What a nuclear transport factor 2 family protein asks of a nanobody

The target is a nuclear transport factor 2 family protein from Alkalihalobacillus, numbered sequentially along this chain: MKTEKKIEVLITELENKLLLPQIRKSKKALDKLIADEFEEFGSSGVRLSKADILKGLVEEQPSELIMTHSNVVKLSDDVILITYTLTRKESESRSLRSSIWKQSRGAWQLFFHQGTKAKGISET
The binder is a nanobody, also numbered sequentially, and it starts as: EVQLVESGGGLVQAGGSLRLFCAASGFPISNSYMAWLRQAPGKRREWVALIIPGGNTNYADSVKDRFTISRDNAKNTVSLQMNSLKPEDTAIYFCARIGFTDNYLWGQGTQVTVSS

Folding the sequences together gives this model.
């Protein structure tokens, strides 16, 4: 119970950190937070690797990304699932997100991310 | 300064063809996932075509076999050849670079109007 609450706060903070423009501009920060085997399934059906993200994100336009309705599920001592709603403030678009965080040698890294279109609202 | 600029839109009769262009500046398209999307009046923006760094392409079912996405790495441009156009293809067409968490770099769009 207490350990799960501490992990919930940690993983939620790590996920939010990846949504911050200053983190998203930093190849060094992203390299630390994202696992080498990372894969993203975008809501448009695109697959992105860690290498794709490191090439592209530092050149992206800043965007205000807002997490709501987050839920954290401990799958094992080293594997955490977080799900949430992402709102992109500029377009007011919403999507459902899932991320798997994996711990290795005391460091949590993003292992997998998927976006899904939210029912009844515009996709970005 | 990173941007995308679309051109080539216009008015065309049903059954006709049109070629759209997207000029990229500030990054190489050769290393990027590039897409065309469109937004019809009163509709949500929808995916149309994708080209990945290796050159493979993918298309929405509604445009497959009629539309072709391609790129010119030397000119740093992406294009969309649209054949056999239908009134339902009428939309603003956007070029996009796909990024992390679906954070797209967008152009301002170019209008395509297909008259019956």
Every effect described here is computed, resting on how a structure prediction model scores the interface, and the structures are modelled too; nothing has been measured.

What happens if the starting nanobody, which is the first working design, takes the edits P28->T, N56->S and T101->Q? P28 in CDR1 and N56 in CDR2 have no steady contact with the target. T101, in CDR3, hydrogen-bonds to the target's R24, while its backbone bonds to E40 and R88. Together the three edits are predicted to be tolerated, with no real change either way, so the working design stays as it is. Q101 keeps all of those bonds, adds a backbone bond to the target's R97 and touches H113. Threonine and glutamine are both polar and uncharged, which may be why the swap matters so little.

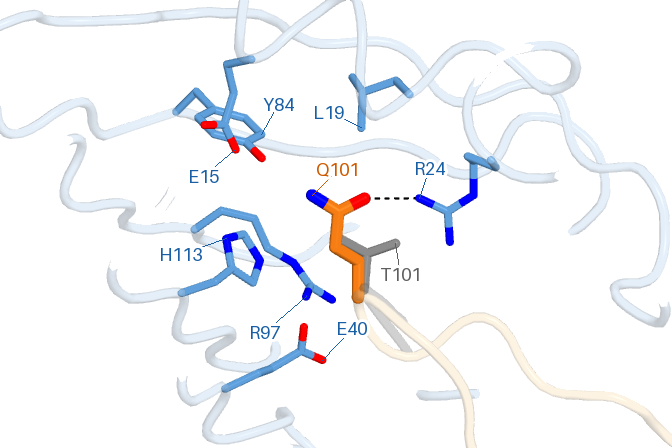
Close-up of the T101->Q edit, with the old side chain in gray, the new one in orange and target residues including R24, E40, R97 and H113 in blue. Throughout, dashed lines are the polar contacts of just the one model drawn; the description keeps to bonds found in a majority of the models.

Can N31->E in CDR1 and Y104->L in CDR3 be made together? N31 rests against the target's K55, and Y104 hydrogen-bonds to S44. The pair is predicted to be advantageous, and both edits are carried forward into the working design. E31 now forms a salt bridge with K55, a natural match of opposite charges and the likeliest source of the gain. L104 gives up the bond to S44 and has only slight contact with Q61, though the binder's D102 now bonds to S44 instead. Because the edits came together, the credit can't be divided with certainty.

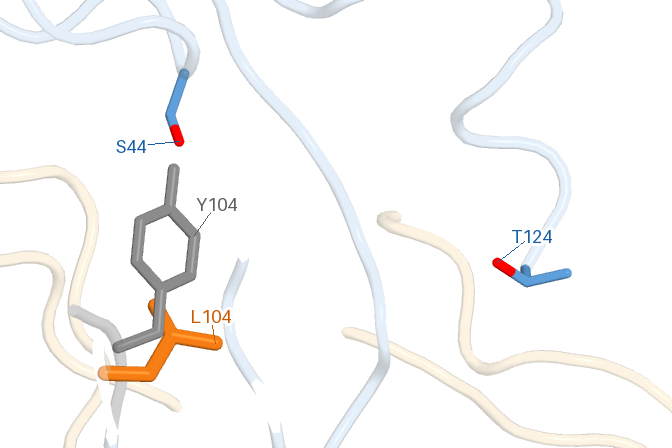
Close-up of the Y104->L edit, with target residues S44 and T124.

How does the working design respond to F100->Y and T101->D, side by side in CDR3? F100 sits among the target's L18, F38, I53, L57 and L110, and its backbone bonds to R24. T101 has the contacts already described, and now touches H113 as well. This mutant is predicted to be damaging, so neither edit is kept. D101 gains salt bridges with the target's R24 and R97, but it also brings a negative charge close to E40. Y100 keeps its backbone bond yet loses L18, F38 and L110, and that lost greasy contact is a plausible reason for the result.

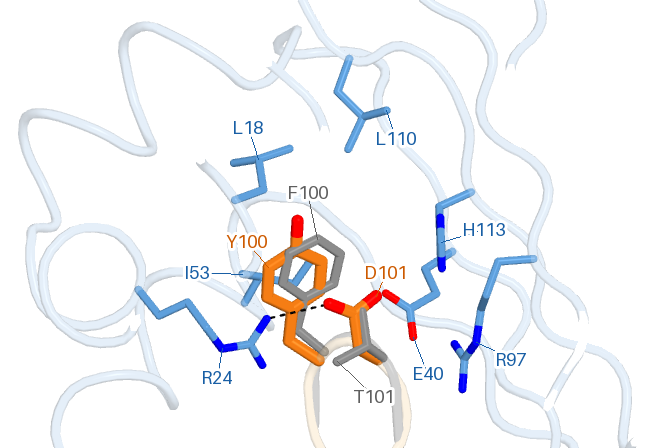
Close-up of the F100->Y and T101->D edits, with target residues including L18, R24, E40, I53 and R97.

What if three CDR3 residues change at once, through R97->T, F100->W and D102->T? The binder's R97 hydrogen-bonds to the backbone of the target's G56 and E59, and F100 fills its greasy pocket. D102 makes a salt bridge with the target's R97, bonds to S43 and S44, and touches G42, despite having E40 nearby. The prediction is strongly damaging, and the working design is unchanged. The model gives no dependable placement for this mutant, so its new contacts can't be read. Losing two charged side chains at once probably contributes.

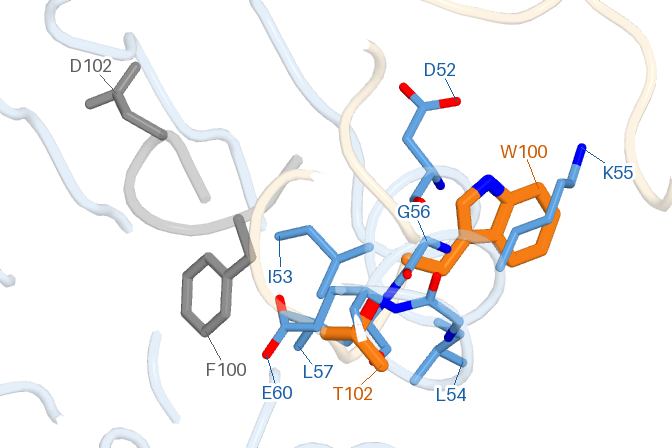
The D102->T and F100->W variant laid onto the earlier design's pose, with target residues including I53, K55, G56, L57 and E59.

Is there room in CDR3 for G99->I, F100->N and D102->T? G99 only grazes the target's E40 and L48, while F100 and D102 hold the pocket and the charged contacts just described. The three edits are predicted to be strongly damaging and are dropped. Again the modelled pose can't be trusted, so no contact explains the result directly. A polar asparagine is a poor match for the greasy surroundings of F100, which may be part of the cause.

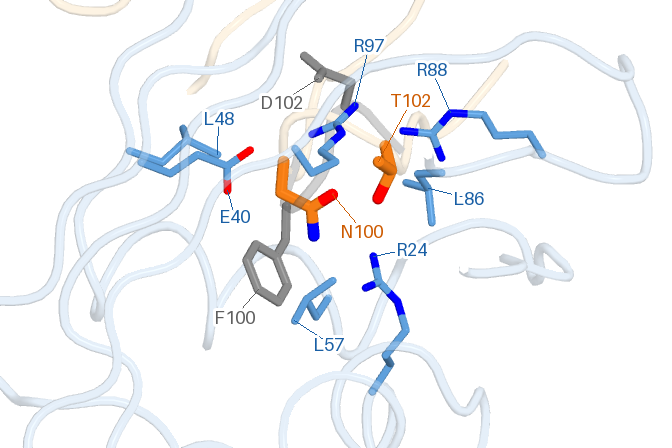
The F100->N and D102->T variant laid onto the earlier design's pose, with target residues including R24, E40, L57, R88 and R97.

And what of I52->A in CDR2 with T101->M and N103->S in CDR3? I52 has no steady contact with the target. T101 bonds to R24, E40 and R88 and touches H113, while N103 bonds to E60, R88 and the backbone of Q61. Here the mutant is predicted to be advantageous, and all three edits join the working design. M101 lies against L18, L19 and H113, and its backbone keeps the bonds to E40 and R88. S103 bonds to R24 and R88 but gives up E60 and Q61. Methionine's greasy side chain suits the two leucines, which probably helps, though no single edit can claim the gain.

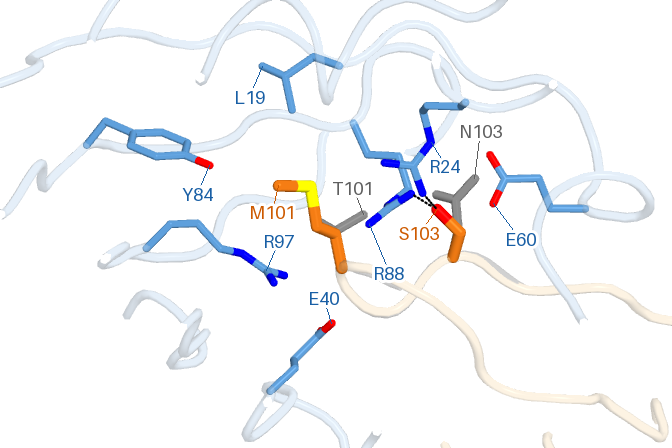
Close-up of the T101->M and N103->S edits, with target residues including L19, R24, E40, E60 and R88.

Would I98->S and D102->E, both in CDR3, preserve the interface? I98 rests against the target's S44 and V46. D102 holds its salt bridge with the target's R97 and its bonds to S43 and S44. This pair is predicted to be strongly damaging, and the working design stands. E102 keeps the salt bridge and a bond to S43 but loses S44, while S98 trades its contact with V46 for a bond to S44. The binder's S103 also loses its bonds to R24 and R88. Glutamate has the same charge as aspartate but is longer, so charge alone may not be enough at position 102.

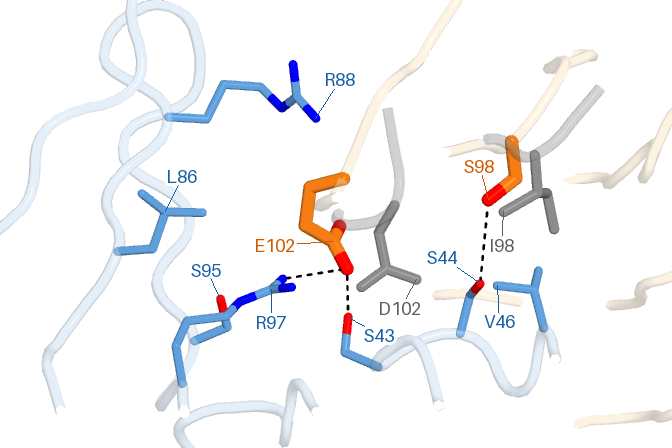
Close-up of the D102->E and I98->S edits, with target residues including S43, S44, V46, R88 and R97.

Could the binder shift an aromatic ring from CDR1 to CDR2 with Y33->S and L50->Y? Y33 lies against the target's V46, R47 and L48 and bonds to the backbone of R47; L50 only brushes S44 and V46. The exchange is predicted to be strongly damaging, so it is not adopted. Y50 does touch G45 and V46 and bonds to the backbone of G45. S33, however, has only faint contact and no hydrogen bond, probably because serine is too small to replace the tyrosine.

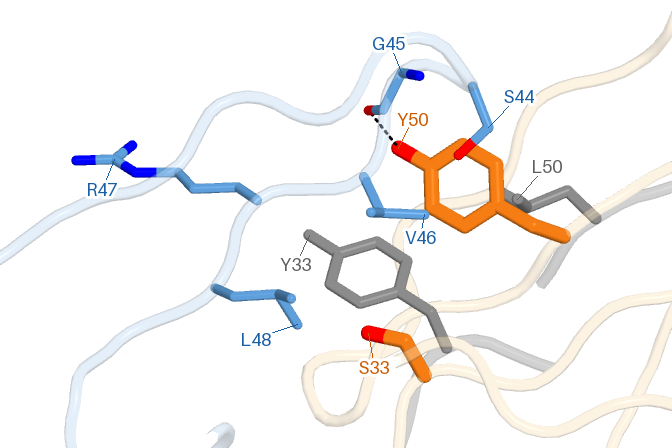
Close-up of the Y33->S and L50->Y edits, with target residues S44, G45, V46, R47 and L48.

Does a larger ring suit the pocket when F100->W comes with L104->M and L105->Q? F100 now touches I34 as well as L18, F38, I53, L57 and L110. The backbone of L104 bonds to the backbone of Q61, and L105 skims E59 and Q61. The combination is predicted to be damaging, and none of it is carried forward. W100 gains L30, R24 and a bond to E40 but loses F38, L57 and L110, perhaps because tryptophan is too bulky to sit as phenylalanine does. M104 keeps its backbone bond, Q105 still makes only light contact, and S103 loses its bonds to R24 and R88.

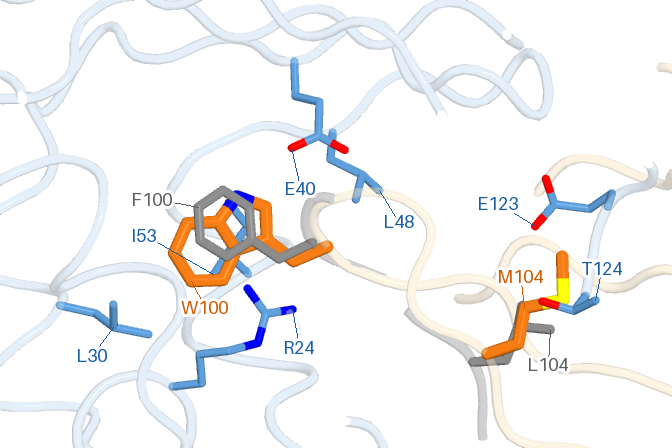
Close-up of the F100->W and L104->M edits, with target residues including R24, L30, E40 and I53.

What does the working design make of G99->E, F100->W and L104->A? The old residues have the roles already given: slight contact at G99, the greasy pocket at F100 and a backbone bond to Q61 at L104. Strongly damaging is the prediction, and the edits are set aside. W100 again loses F38, L57 and L110, and A104 loses the backbone bond. E99 finds only weak contact near L48, G56 and E60. Glycine has no side chain, so one likely problem is the bulk that any replacement adds there.

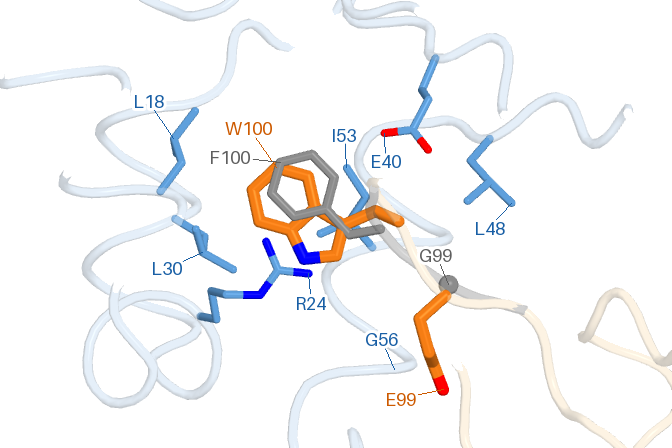
Close-up of the F100->W and G99->E edits, with target residues including L18, R24, L30, I53 and G56.

Can CDR3 do without its two charged residues if R97->T is joined by D102->F? The binder's R97 now only grazes K55 and G56, whereas D102 keeps its salt bridge and its serine bonds. The mutant is predicted to be strongly damaging, and the working design does not change. No reliable pose comes out of the model, so the new contacts are unknown. Phenylalanine carries no charge to answer the target's R97, which is a reasonable suspect.

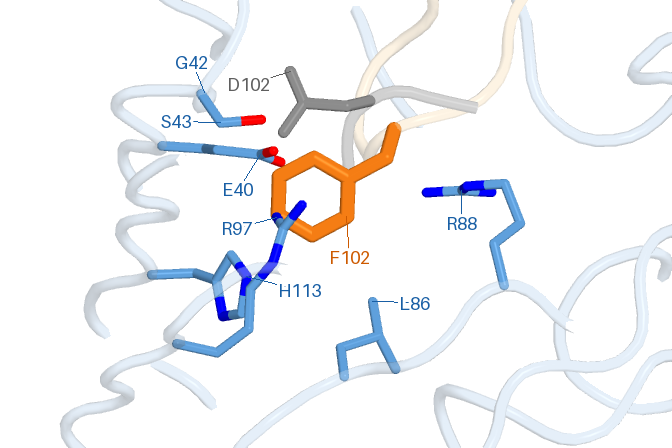
The D102->F variant laid onto the earlier design's pose, with target residues including E40, G42, S43, R88 and R97.

How do Y33->R, G99->L and M101->I fare together? Y33 covers V46, R47 and L48, G99 lies close to E40 and L48, and M101 touches L18, L19 and H113 while its backbone bonds to E40 and R88. The set is predicted to be strongly damaging and goes no further. The pose is too uncertain to show what replaces those contacts, and nothing separates the three edits. Added bulk at G99 may again be involved.

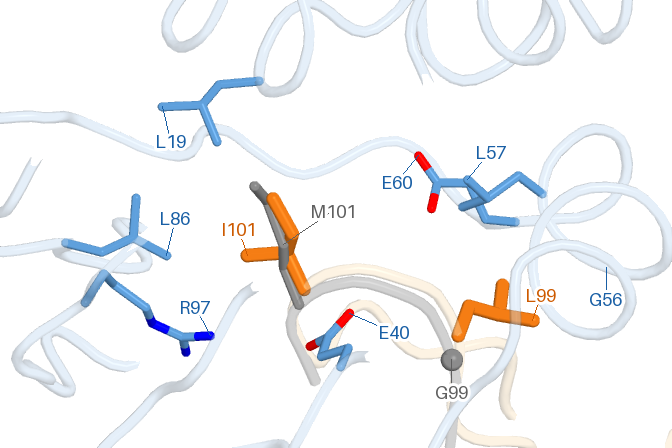
Close-up of the M101->I and G99->L edits, with target residues including L19, E40, G56, L57 and R97.

Are three charges dispensable, as E31->I, R97->V and D102->N would test? E31 pairs with the target's K55, the binder's R97 lies lightly on K55 and G56, and D102 pairs with the target's R97. Removing them all is predicted to be strongly damaging, so the charged residues stay. The model settles on no trustworthy pose. Asparagine is close to aspartate in size but has no charge, so the loss of charge pairing is a likely reason.

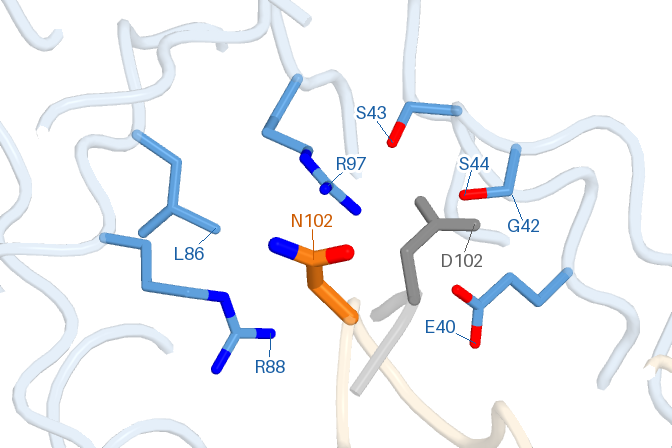
Close-up of the D102->N edit, with target residues including E40, S43, S44, R88 and R97.

Might an arginine beside the pocket make up for a smaller CDR1 residue, with Y33->S and G99->R? Y33 has its contact with V46, R47 and L48 and its bond to the backbone of R47, while G99 does little. This mutant, too, is predicted to be strongly damaging and is not kept. R99 does bond to the backbone of K55 and G56. But S33 has only faint contact, and D102 loses its bonds to S44. The new bonds probably don't repay what the tyrosine gave.

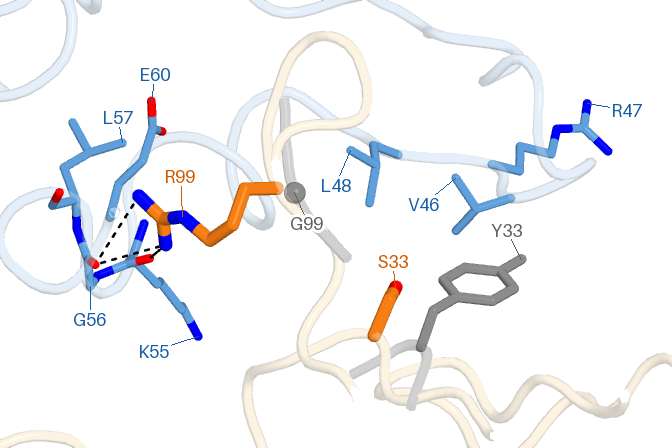
Close-up of the G99->R and Y33->S edits, with target residues including V46, R47, L48, K55 and G56.

What can come of editing three residues that have no steady contact with the target: S32->F in CDR1, and G54->D and N58->S in CDR2? The mutant is predicted to be advantageous, and all three edits enter the working design. F32 now lies against K55 and G56, while D54 and S58 still reach nothing. The binder's R97 gains contact with G56 and a bond to its backbone, and L50 settles against V46. The broad aromatic ring probably adds useful contact surface, although the other two edits can't be ruled out as contributors.

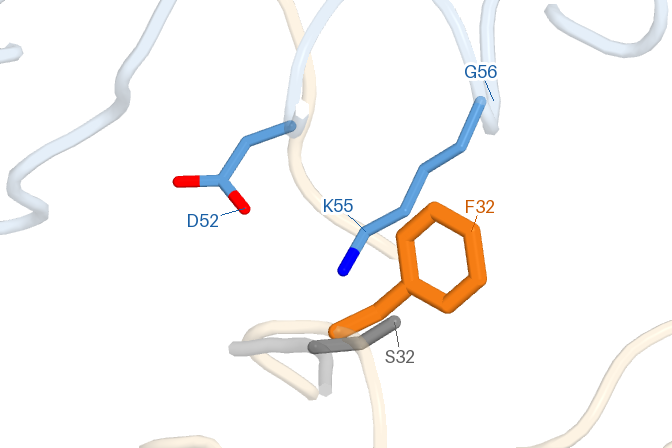
Close-up of the S32->F edit, with target residues D52, K55 and G56.

Would glutamine serve at two positions, through F32->Q and D102->Q? F32 has its new contact with K55 and G56. D102 has its salt bridge and serine bonds, and its backbone now bonds to R88. The double change is predicted to be strongly damaging and is rejected. No dependable pose is available, so the contacts can't settle the cause. Glutamine is polar but uncharged, so the pairing with the target's R97 would be missing.

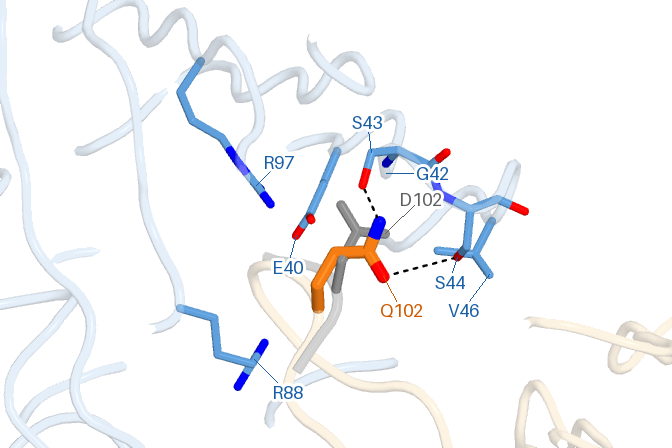
Close-up of the D102->Q edit, with target residues including E40, S43, S44, R88 and R97.

Do small trims matter, as in P28->T and I29->V in CDR1 with I98->V in CDR3? P28 and I29 have no steady contact, and I98 rests against S44 and V46. The three are predicted to be tolerated, leaving the outcome about level, and the working design is retained. V98 still touches V46 but no longer S44. Valine is greasy like isoleucine and only slightly smaller, which fits the quiet result.

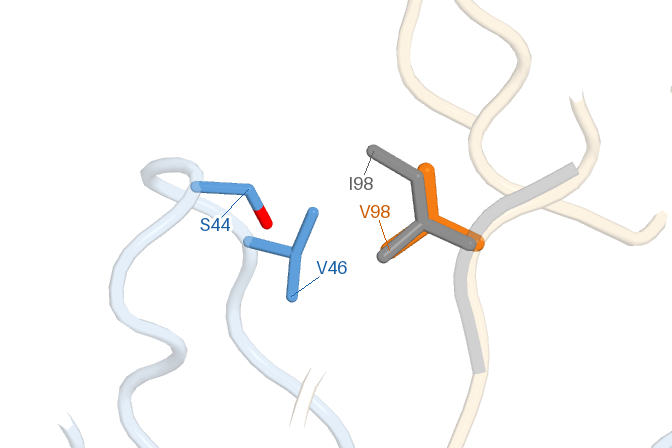
Close-up of the I98->V edit, with target residues S44 and V46.

Can the pocket accept a greasy residue without a ring, when F100->L is combined with E31->G and L105->S? F100 touches L18, I34, F38, I53 and L110, E31 now only grazes K55, and L105 skims E59 and Q61. The result is predicted to be strongly damaging, and the working design is left alone. L100 keeps its backbone bond to R24 and its contact with F38 and I53, but loses L18, I34 and L110, probably because leucine is smaller. S105 gains a bond to the backbone of E59, while the binder's R97 loses its salt bridge with that residue.

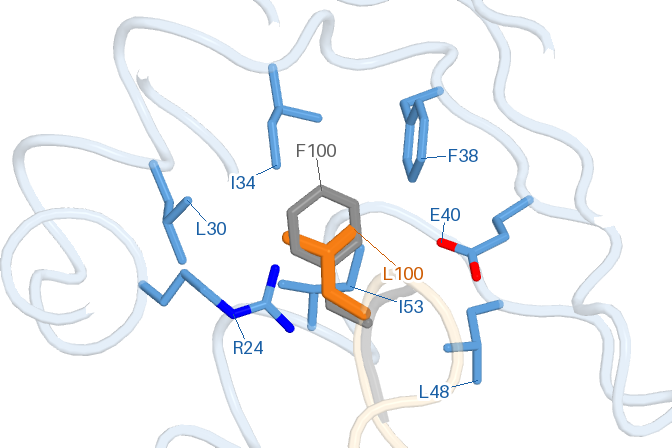
Close-up of the F100->L edit, with target residues including R24, I34, F38 and I53.

Which design is the best overall? It is the one that took in S32->F, G54->D and N58->S, on top of N31->E, Y104->L, I52->A, T101->M and N103->S. It is predicted to be far better than the start, with a confidently modelled interface, and its sequence is: EVQLVESGGGLVQAGGSLRLFCAASGFPISEFYMAWLRQAPGKRREWVALIAPDGNTSYADSVKDRFTISRDNAKNTVSLQMNSLKPEDTAIYFCARIGFMDSLLWGQGTQVTVSS

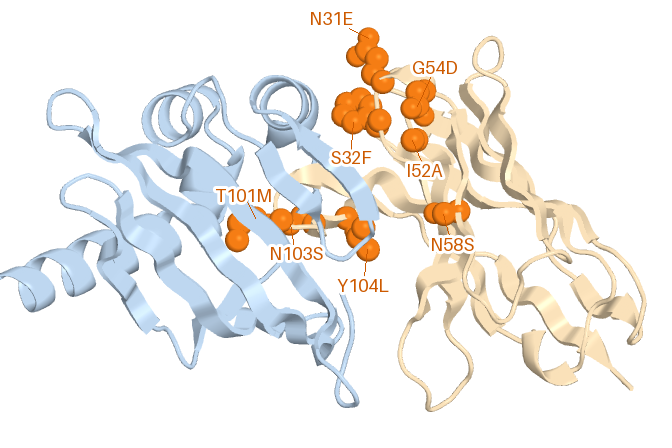
The whole final complex, with the target in pale blue, the binder in pale orange and the side chains that differ from the start shown as orange spheres.

So what does this target want from a binder? The predictions favor a CDR3 that fills a greasy pocket and holds a charged partner beside it. Position 100 wants phenylalanine, set among L18, I34, F38, I53 and L110: tyrosine, tryptophan, leucine and asparagine all appear in damaging mutants, though always with other edits. Position 102 wants aspartate, facing the target's R97 and the serines S43 and S44. Every replacement there, even glutamate, belongs to a strongly damaging mutant, again never alone.

What should surround that core? Position 101 does well with methionine against L19 and H113, while glutamine in place of the original threonine is tolerated. At position 98 a greasy residue is favored, and valine appears to serve about as well as isoleucine. In CDR1, Y33 looks worth keeping for V46, L48 and the backbone of R47, and an aromatic residue at 32 is favored over K55 and G56. Glutamate at 31 suits K55, though its contact is lighter in the final design.

And what is best avoided? The predictions speak against side chains at G99, where isoleucine, leucine, glutamate and arginine all appear in strongly damaging mutants, and against removing the charge of the binder's R97, which reaches E59 and G56. Since these edits were never tried singly, each warning is a strong suspicion, not a settled rule.